Side chains at the interface between an antibody Fv and an HTH HARE-type domain

The surface this antibody Fv covers is made of helices, loops and a short piece of strand, with aromatic and aliphatic side chains lying among charged and polar ones. It belongs to an HTH HARE-type domain-containing protein from the Parcubacteria group.

Target sequence: MTKKLSFSDAAYEILRQTNEALSSVELVDIALLKGLIETKGKTPEATMWSVLYLEGQRNGTKSRFILIGKDKWALSEWGKETIQVEIEKYNKDTQEIQLKI

Starting design: VH: DVQLQESGPSLVKPSQTLSLTCSVTGDSVSDGLWSWIRKFPGNRLEYMGFVIHGDETYYNPSLKSRISITRDTSKNQYYLDLNSVTTEDTATYYCANPLLEYWGQGTLVTVSA VL: DIVLTQSPATLSVTPGNSVSLSCRASQSIEFRLHWYQQKSHESPRLLIKYASVLESGIPSRFSGSGSGTDFTLSINSVETEDFGMYFCQQSVILPYTFGGGTKLEIK

The two are predicted to dock like this:
């Protein structure tokens, strides 16, 4: 019998498997699709964002999650160089959107 | 295209409450992290606190529970209240989310009798 | 609280020369250190995030390095628009803290 995960544990499992930074929206969508979480709230993506951020505050350097943009999350276990690459990708994507506007 | 703008009084008397408003355009205050930062004379910056989803807050312990940060999602604004001010609270106050380059222009508040 | 100590407090430089600004943390902050520039009468501007990642739109003459407790902001061939205050900030442990700043001024 599969038990539901907390939002943060679901996010961890998803990020560990995808190996790329994802938004709280993407994390919720994947977690719901995979049956990892259930939600009764109206804004599960906002709940996901807050849960991930507050875990960082409670755990400091031992936090599993790093916010690398407005709403993009990485795993701290990926390491400095990998996370910096993801941040550079985020910056590049954001810059391309601005130029097309 | 996010813009933050502080508003409120520029002069407050000691023992009064300093109240500031941050008006936000181009993004919603219902999501993310919305903070207040102040810069004292002499260029010292202090992170005061923030509000996030569910009206959860964090306040710098240095402010000794004098601080309150709230939001009004219908007006897309968030607020700073700092109680029982002294002349040591004279500073430029910014609404901000600094890692996203969201900074207001800043507003100088002088606390003087 | 994590104390960030910036040195020197003031750095005088002739445009065209290169400089390095130091920020030291009182305990390890891994790579979660960010650099800001603030010119007179302006809001802070993010230059470098996570020790060495250049923010979009920032000239490549700016670079950051370091990890743990010792961090450096380097400006290769300082230009006249670079004069102003520079602050480091950590985002590891609340309250987030800023360094005392380095003033970069014309020699």
């Amino acid at each position: 019998m599969t038990k539901k995960l907390s939002f943060s544990d679901a996010a961890y499992e998803i990020l560990r498997q995808t190996n790329e930074a994802l938004s709280s929206v993407e994390l919720v969508d994947i977690a719901l699709l995979k049956g990892l979480i259930e939600t009764k709230g109206k804004t599960p993506e906002a709940t996901m964002w807050s849960v991930l951020y507050l875990e960082g505050q409670r755990n400091g350097t031992k936090s599993r999650f790093i916010l690398i943009g407005k709403d993009k999350w990485a795993l701290s276990e990926w390491g400095k160089e990998t996370i910096q690459v993801e941040i550079e990708k985020y910056n590049k994507d954001t810059q391309e959107i601005q130029l097309k506007i | 295209d996010v813009q933050l703008q502080e508003s409120g009084p520029s002069l407050v008397k000691p023992s009064q409450t300093l109240s500031l408003t941050c008006s936000v355009t181009g993004d919603s205050v219902s999501d993310g992290l919305w903070s207040w930062i102040r810069k004292f004379p002499g260029n010292r910056l202090e992170y005061m606190g923030f509000v996030i989803h569910g009206d959860e807050t964090y306040y710098n312990p240095s402010l000794k529970s004098r601080i309150s940060i709230t939001r009004d999602t219908s007006k897309n604004q968030y607020y700073l209240d700092l109680n029982s001010v002294t002349t040591e609270d004279t500073a430029t106050y910014y609404c901000a989310n600094p890692l996203l380059e969201y900074w207001g222009q800043g507003t100088l508040v002088t606390v003087s009798a | 609280d994590i104390v960030l100590t910036q040195s020197p407090a003031t750095l005088s430089v002739t445009p065209g020369n290169s400089v390095s600004l130091s920020c030291r943390a009182s305990q390890s902050i891994e790579f979660r250190l960010h650099w800001y520039q603030q010119k007179s009468h302006e809001s802070p501007r993010l230059l470098i995030k996570y020790a060495s990642v250049l923010e979009s739109g920032i000239p490549s003459r700016f670079s950051g390095s370091g990890s743990g407790t010792d961090f450096t902001l380097s400006i290769n061939s300082v230009e006249t628009e670079d004069f102003g205050m520079y602050f480091c900030q950590q985002s590891v442990i609340l309250p987030y803290t800023f360094g005392g700043g380095t003033k970069l001024e014309i020699k």

Every structure and every change in binding described here comes from a computer model, and none is measured. Binder residues carry VH or VL and are numbered sequentially along each chain, while residues without a chain label are the target's. Each mutant is made from the best design so far, called the reference, and compared with it.

Would VH Leu100 to Asp, together with VL Ser52 to Leu, change predicted binding relative to the starting design? Yes, it becomes far weaker. VH Leu100 rests against the target's loop at Gly69 and Lys70, and VL Ser52 hydrogen-bonds to Gln84. The swaps replace a nonpolar contact with a charge and remove a hydroxyl. Either could be costly, but the model cannot place the mutant reliably, and their effects cannot be separated.

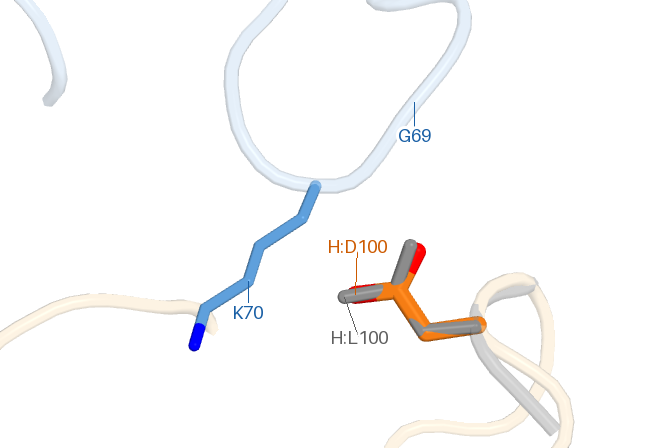
VH Leu100 to Asp near Gly69 and Lys70, overlaid on the earlier design's pose, with the old side chain gray, the new one orange and target residues blue. In every panel, a dashed line is a polar contact in that particular model; the text goes by what most predictions agree on, which may be fewer bonds.

Assume VL Phe31 to Tyr is introduced. Is binding predicted to drop? Yes, steeply. The phenyl ring in CDR-L1 lies against Lys80 and Ile83 on a target helix. Tyrosine adds only a hydroxyl, yet no dependable binding arrangement emerges. Perhaps the site is sensitive to the ring's exact size and nonpolar character.

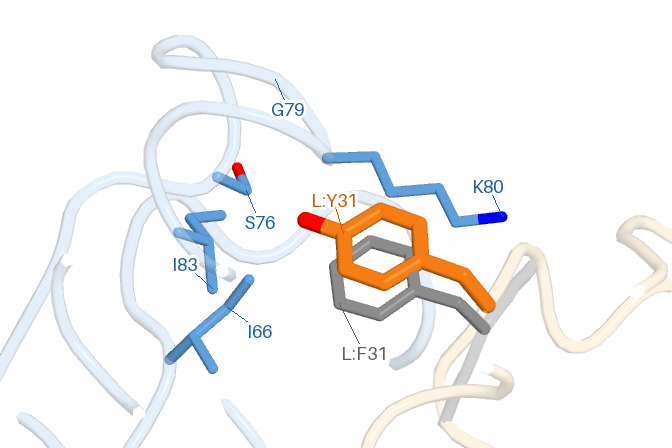
VL Phe31 to Tyr, with target Ile66, Lys80 and Ile83 nearby.

Does VL Glu30 to Gly raise predicted binding? It doesn't; it lowers it greatly. The glutamate leans on Thr61 in a target loop, and the mutant's position on the target is uncertain. One modest contact hardly explains so large a loss, though glycine might also loosen CDR-L1.

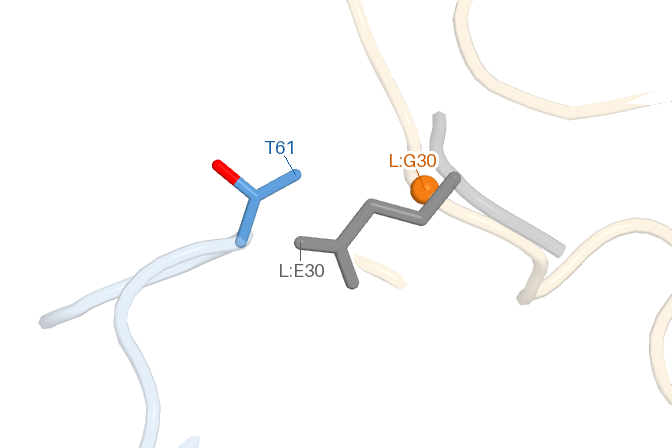
VL Glu30 to Gly beside target Thr61.

What is the verdict on VH Asp31 to Met with VH Pro98 to Ala: a help, a hindrance or neither? A help to predicted binding, and this mutant becomes the reference. The aspartate only grazes Ala46, whereas methionine stretches across Glu45, Ala46, Trp49 and Asp71. In CDR-H3, alanine meets Trp49 where proline has no lasting contact. VH Asp27 also settles against Lys70, and VH Ile52 against Tyr53. Covering the tryptophan and removing a negative charge near two acidic target residues are both plausible benefits, but neither swap can claim the gain alone.

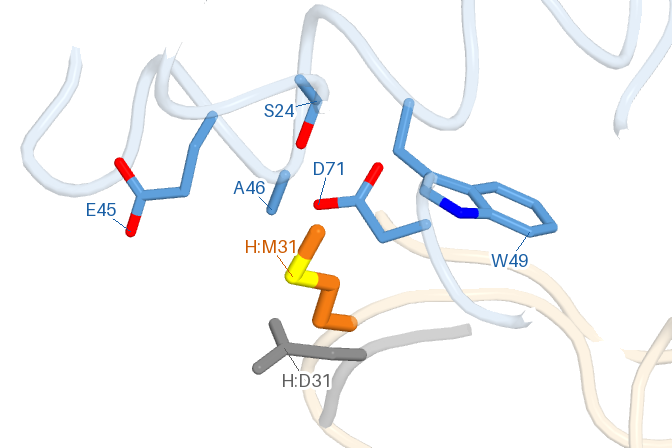
VH Asp31 to Met among target Glu45, Ala46, Trp49 and Asp71.

Would VH Met31 to Gln make the binder hold the target any differently? No, predicted binding is essentially unchanged, and the reference keeps methionine. Glutamine merely brushes Glu45, and VH Asp27 no longer lies against Lys70. Methionine's broad contact therefore seems dispensable. The earlier gain may owe more to losing the aspartate, or to VH Ala98.

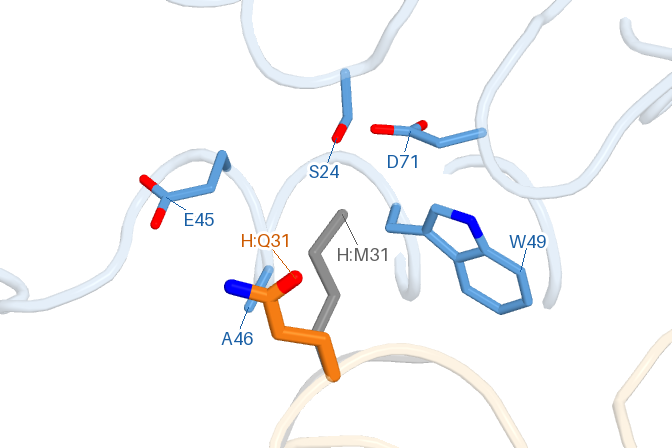
VH Met31 to Gln, with target Glu45, Ala46, Trp49 and Asp71.

Suppose VL Ser28 to Lys and VL Tyr50 to Asp are made together. Is binding predicted to fall? Yes, a long way, and the model finds no convincing placement. VL Ser28 is at the fringe, just reaching Thr61. VL Tyr50, in CDR-L2, lies against Ile66 and Ile87, hydrogen-bonds to the backbone of Leu67, and bonds to Gln84 through its own backbone. A short, charged aspartate looks ill suited to two isoleucines, making it the likelier cause, although the lysine may contribute.

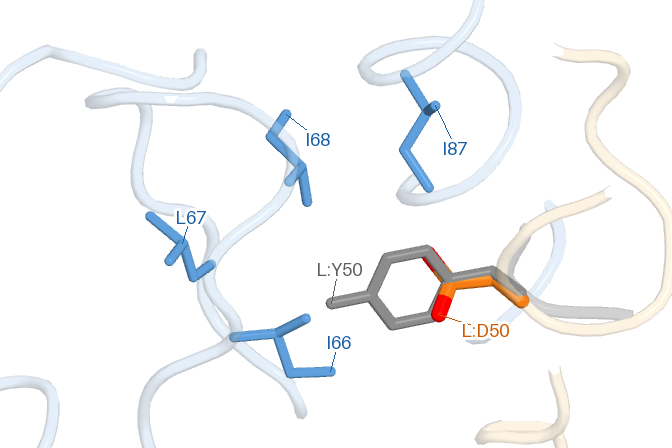
VL Tyr50 to Asp near target Ile66, Leu67 and Ile87, overlaid on the earlier design's pose.

Does VL Tyr50 to Arg strengthen predicted binding? It doesn't; it weakens it sharply, again without a reliable arrangement. This time the position changes alone. Arginine has length and can donate hydrogen bonds, but it puts a charge where a ring covers Ile66 and Ile87. The site probably needs a largely nonpolar side chain of the right shape.

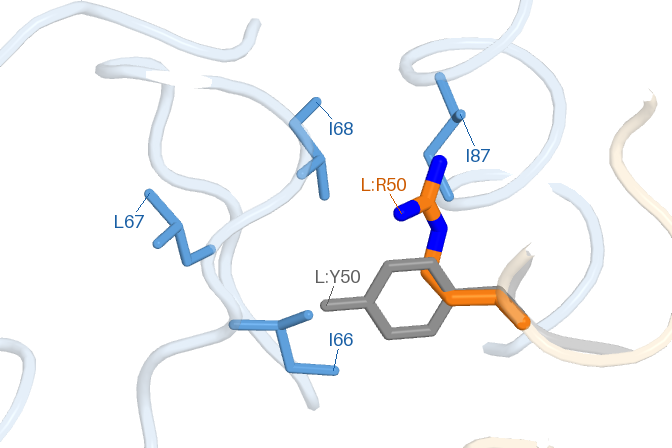
VL Tyr50 to Arg near target Ile66, Leu67 and Ile87, overlaid on the earlier design's pose.

Is VH Met31 to Ile a help, a hindrance or neither for predicted binding? Neither, really, so methionine stays. The shorter, branched isoleucine still touches Glu45, Ala46 and Trp49 but gives up Asp71. Along with the glutamine result, this suggests that several neutral side chains of moderate size serve equally well here.

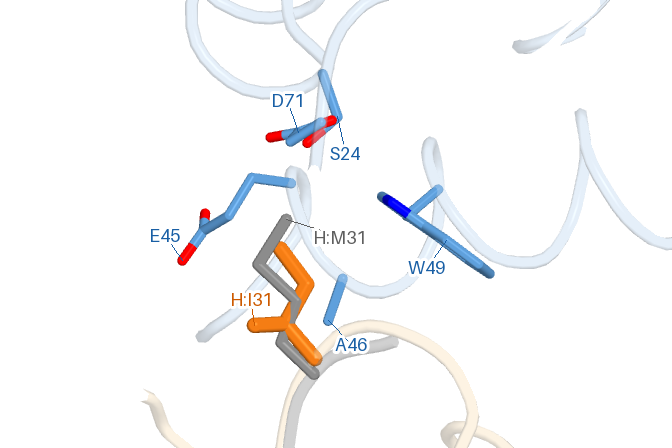
VH Met31 to Ile, with target Glu45, Ala46, Trp49 and Asp71.

Would VL Phe31 to Gly alter the expected binding? Yes, it is much weaker, and the model cannot settle where the Fv sits. Glycine leaves no side chain to cover Lys80 and Ile83. Since enlarging the ring and removing it both fare badly, a close fit by phenylalanine seems to matter.

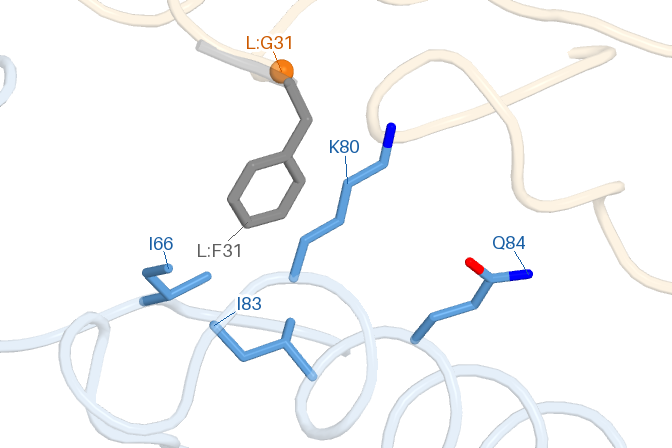
VL Phe31 to Gly, with target Ile66, Lys80, Ile83 and Gln84.

Assume VH Ile52 to Val, VL Arg32 to Tyr, VL Glu55 to Gln and VL Tyr96 to His all go in. Is binding predicted to drop? No, it is predicted to rise, and all four enter the reference. The smaller VH Val52 keeps Trp49 and Ser50 while letting go of Tyr53 and Leu54. VL Tyr32 meets Ile66 as arginine does, but with an uncharged ring that may suit it better. VL Gln55, like the glutamate, scarcely reaches Asn91. VL His96 keeps a hydrogen bond to Gln57, losing the one to Tyr53 and the close packing against Gln57.

Nearby, VL Phe31 gains Ile66, and VL Lys49 moves its hydrogen bond from Asn91 to the backbone of Ile68. With contacts both won and lost, the improvement belongs only to the set.

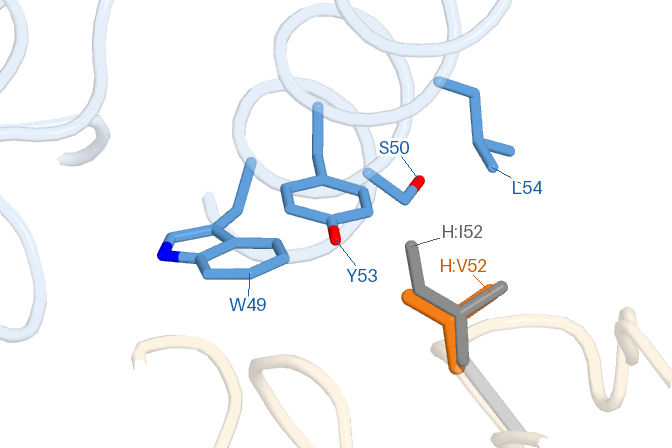
VH Ile52 to Val beside target Trp49, Ser50, Tyr53 and Leu54.

Does VH Met31 to Tyr, paired with VL Ser91 to Lys, raise predicted binding? It doesn't; it lowers it by a wide margin. Tyrosine touches Glu45 and Ala46 but misses Trp49 and Asp71. VL Lys91 preserves the backbone hydrogen bond to Gln57, VL Lys49 switches back from Ile68 to Asn91, and VH Asp27 comes off Lys70. Glutamine at VH 31 sheds more contacts without penalty, so the ring's bulk or the long, charged lysine in CDR-L3 is a more plausible cause.

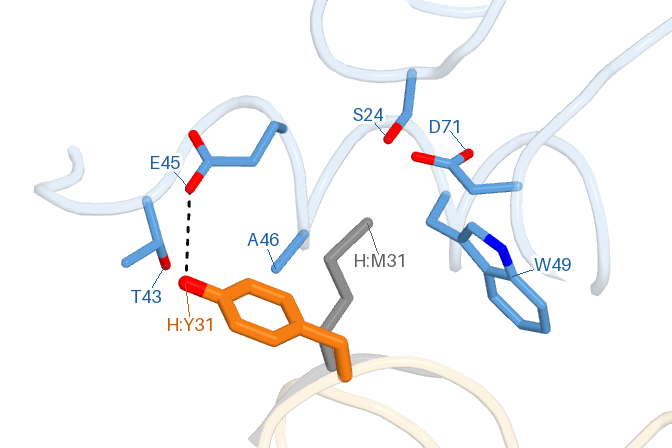
VH Met31 to Tyr, with target Glu45, Ala46, Trp49 and Asp71.

How should VH His53 to Phe be judged: helpful, harmful or neither? Harmful, as predicted binding is plainly weaker. Both rings sit against Ala46 and Thr47 on a target helix, but only histidine hydrogen-bonds to Thr47. Phenylalanine has no polar side-chain atom to offer, which probably accounts for the decline.

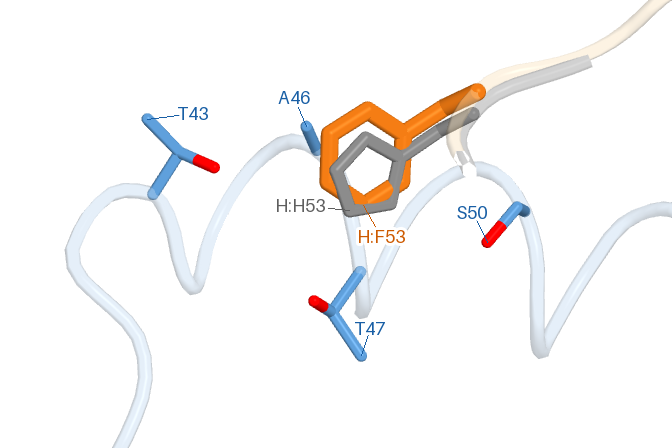
VH His53 to Phe beside target Ala46 and Thr47.

Would VH Ser30 to Leu with VH Leu33 to Met make any difference to modelled binding? No, essentially none, and neither is kept. VH Leu30 reaches Thr43, where serine only skims Ala46. VH Met33 covers Trp49 and Tyr53 just as leucine does, while VH Val52 slips off Trp49. The changes may each be minor, or they may cancel.

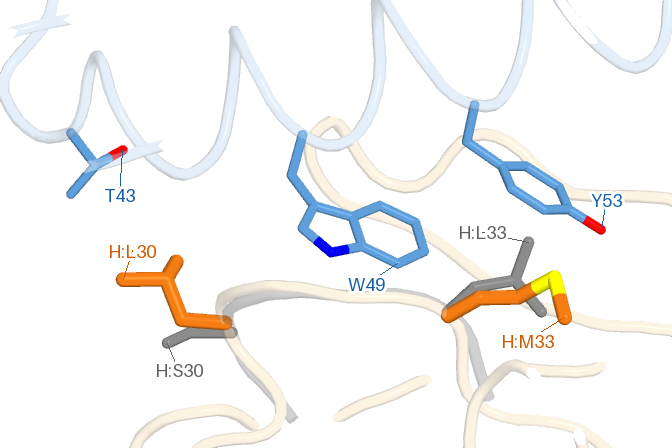
VH Leu33 to Met and VH Ser30 to Leu, with target Thr43, Trp49 and Tyr53.

Suppose VH Asp27 to Pro and VH Leu99 to Ala are introduced. Is binding expected to drop? Yes, heavily, with no trustworthy placement of the Fv. The aspartate lies against Lys70, and the leucine against Leu67 and Gly69. Proline removes a complementary charge and constrains CDR-H1, while alanine shortens a nonpolar contact. Both swaps affect the same stretch of target, and either could be responsible.

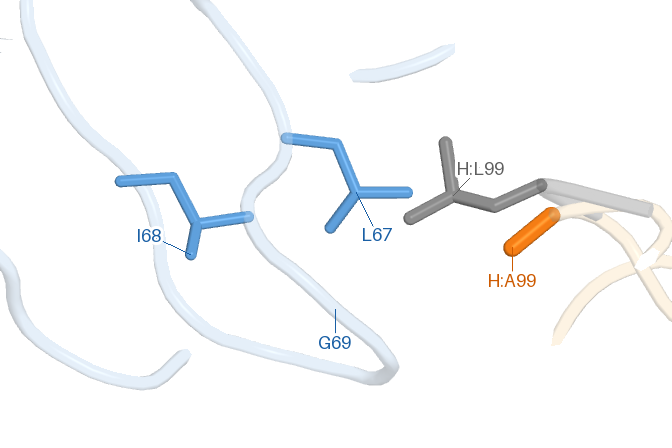
VH Leu99 to Ala beside target Leu67, Ile68 and Gly69.

Does VH Leu33 to Ala raise predicted binding? It does, and this mutant becomes the reference. Even alanine reaches Trp49 and Tyr53. Around it, VH Phe50 gains Gln57, VH Val52 trades Trp49 for Tyr53, and VH Glu56 forms a salt bridge with Arg58. The contacts of VH Asp27 with Lys70 and VL Phe31 with Ile66 lapse. A small side chain against the two target rings seems to let CDR-H2 settle more favorably along the helix.

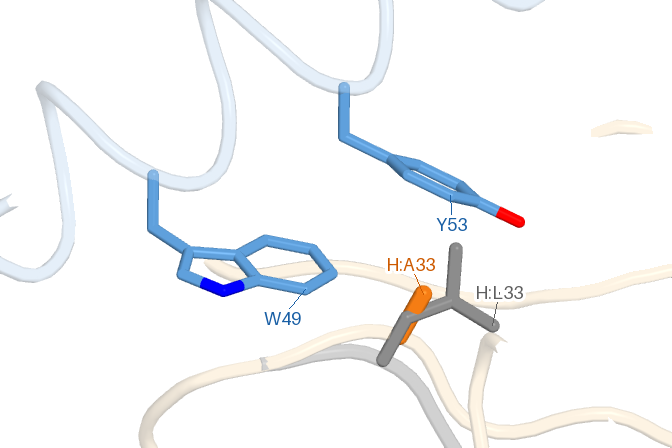
VH Leu33 to Ala against target Trp49 and Tyr53.

What is the verdict on combining VH Met31 to Trp, VH Ala33 to Leu, VL Ser52 to Lys and VL Val53 to Thr? A large hindrance to predicted binding. Tryptophan touches Ala46, Trp49 and Asp71 but not Glu45. Leucine again covers Trp49 and Tyr53, and the three CDR-H2 contacts gained with alanine disappear. VL Lys52 rests on Gln84 without serine's hydrogen bond, and VL Thr53 keeps Ile87 but loses Gln84.

The contacts of VH Asp27 with Lys70 and VL Phe31 with Ile66 return, and VL Ser91 makes a backbone hydrogen bond to Gln57, without making up the loss. Restoring leucine probably costs something, but the other swaps' shares are unknown.

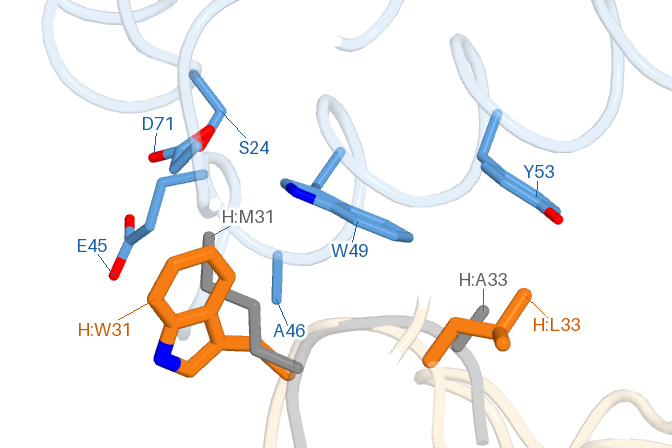
VH Met31 to Trp and VH Ala33 to Leu, with target Ala46, Trp49, Tyr53 and Asp71.

Would VL Ser52 to Pro shift predicted binding? No, it stays about the same, and serine is retained. Proline sits against Gln84 without the hydrogen bond. That bond is apparently optional, so its loss is an unlikely explanation for the poor mutants carrying leucine or lysine here. Their greater size or their companion swaps may matter more.

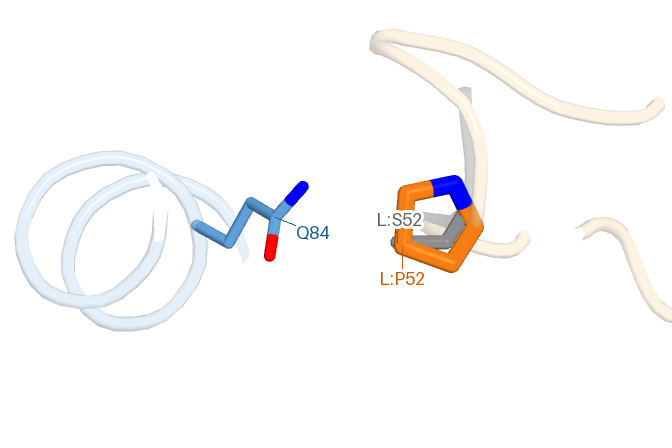
VL Ser52 to Pro beside target Gln84.

Assume VH Glu56 to Leu, VL Phe31 to Ile, VL Tyr32 to Ala and VL Tyr50 to Trp are made together. Is binding predicted to drop? Yes, severely. VH Leu56 keeps Leu54 but cannot form the salt bridge with Arg58. VL Ile31 touches Lys80 and Gln84 but leaves Ile83, and VL Ala32 falls short of Ile66. VL Trp50 preserves the contacts with both isoleucines and Gln84, yet loses the hydrogen bond to the Leu67 backbone. VH Met31 also releases Asp71, and VL Lys49 releases Ile87. So many losses fit the outcome without singling out a cause.

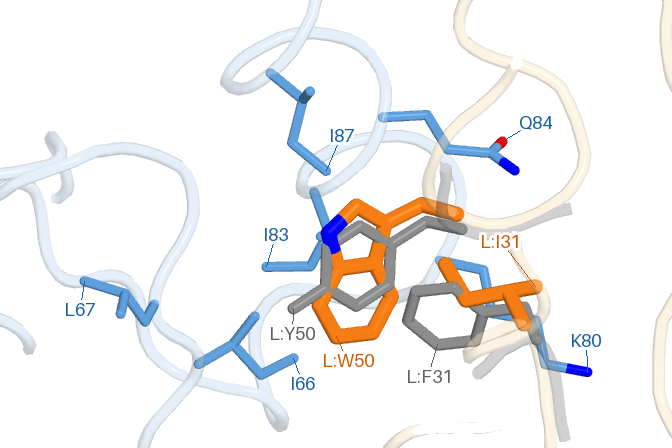
VL Tyr50 to Trp and VL Phe31 to Ile, with target Ile66, Leu67, Lys80, Ile83 and Ile87.

The best design overall is the reference established by VH Leu33 to Ala. It carries VH Met31, Ala33, Val52 and Ala98, and VL Tyr32, Gln55 and His96. Its interface is modelled with confidence, and its predicted binding is far better than that of the starting design.

Its sequence: VH: DVQLQESGPSLVKPSQTLSLTCSVTGDSVSMGAWSWIRKFPGNRLEYMGFVVHGDETYYNPSLKSRISITRDTSKNQYYLDLNSVTTEDTATYYCANALLEYWGQGTLVTVSA VL: DIVLTQSPATLSVTPGNSVSLSCRASQSIEFYLHWYQQKSHESPRLLIKYASVLQSGIPSRFSGSGSGTDFTLSINSVETEDFGMYFCQQSVILPHTFGGGTKLEIK

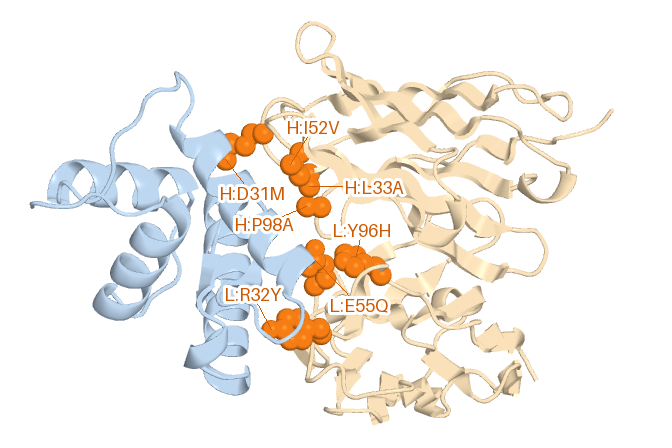
The whole final complex, with the target pale blue, the binder pale orange and side chains that differ from the start as orange spheres.

On the target patch formed by Ile66, Lys80, Ile83 and Ile87, the predictions favor specific aromatic rings: phenylalanine at VL 31, and tyrosine at VL 50, where it also bonds to the Leu67 backbone. VL Tyr32 adds a ring against Ile66, though its benefit is seen only in combination. Against Trp49 and Tyr53 they favor a small side chain at VH 33, with VH Ala98 alongside. VH 31 accepts methionine, isoleucine or glutamine, and VL 52 accepts serine or proline.

The predictions also favor a ring that can hydrogen-bond at VH 53, and keeping VL Glu30 by Thr61. Less directly, they support the leucines at VH 99 and 100 along Leu67 to Lys70, and the acidic VH Asp27 and VH Glu56 opposite Lys70 and Arg58. They disfavor charge at VL 50, glycine at VL 30 or 31, and even an added hydroxyl at VL 31. Large rings at VH 31 also deserve caution, although they appear only alongside other swaps.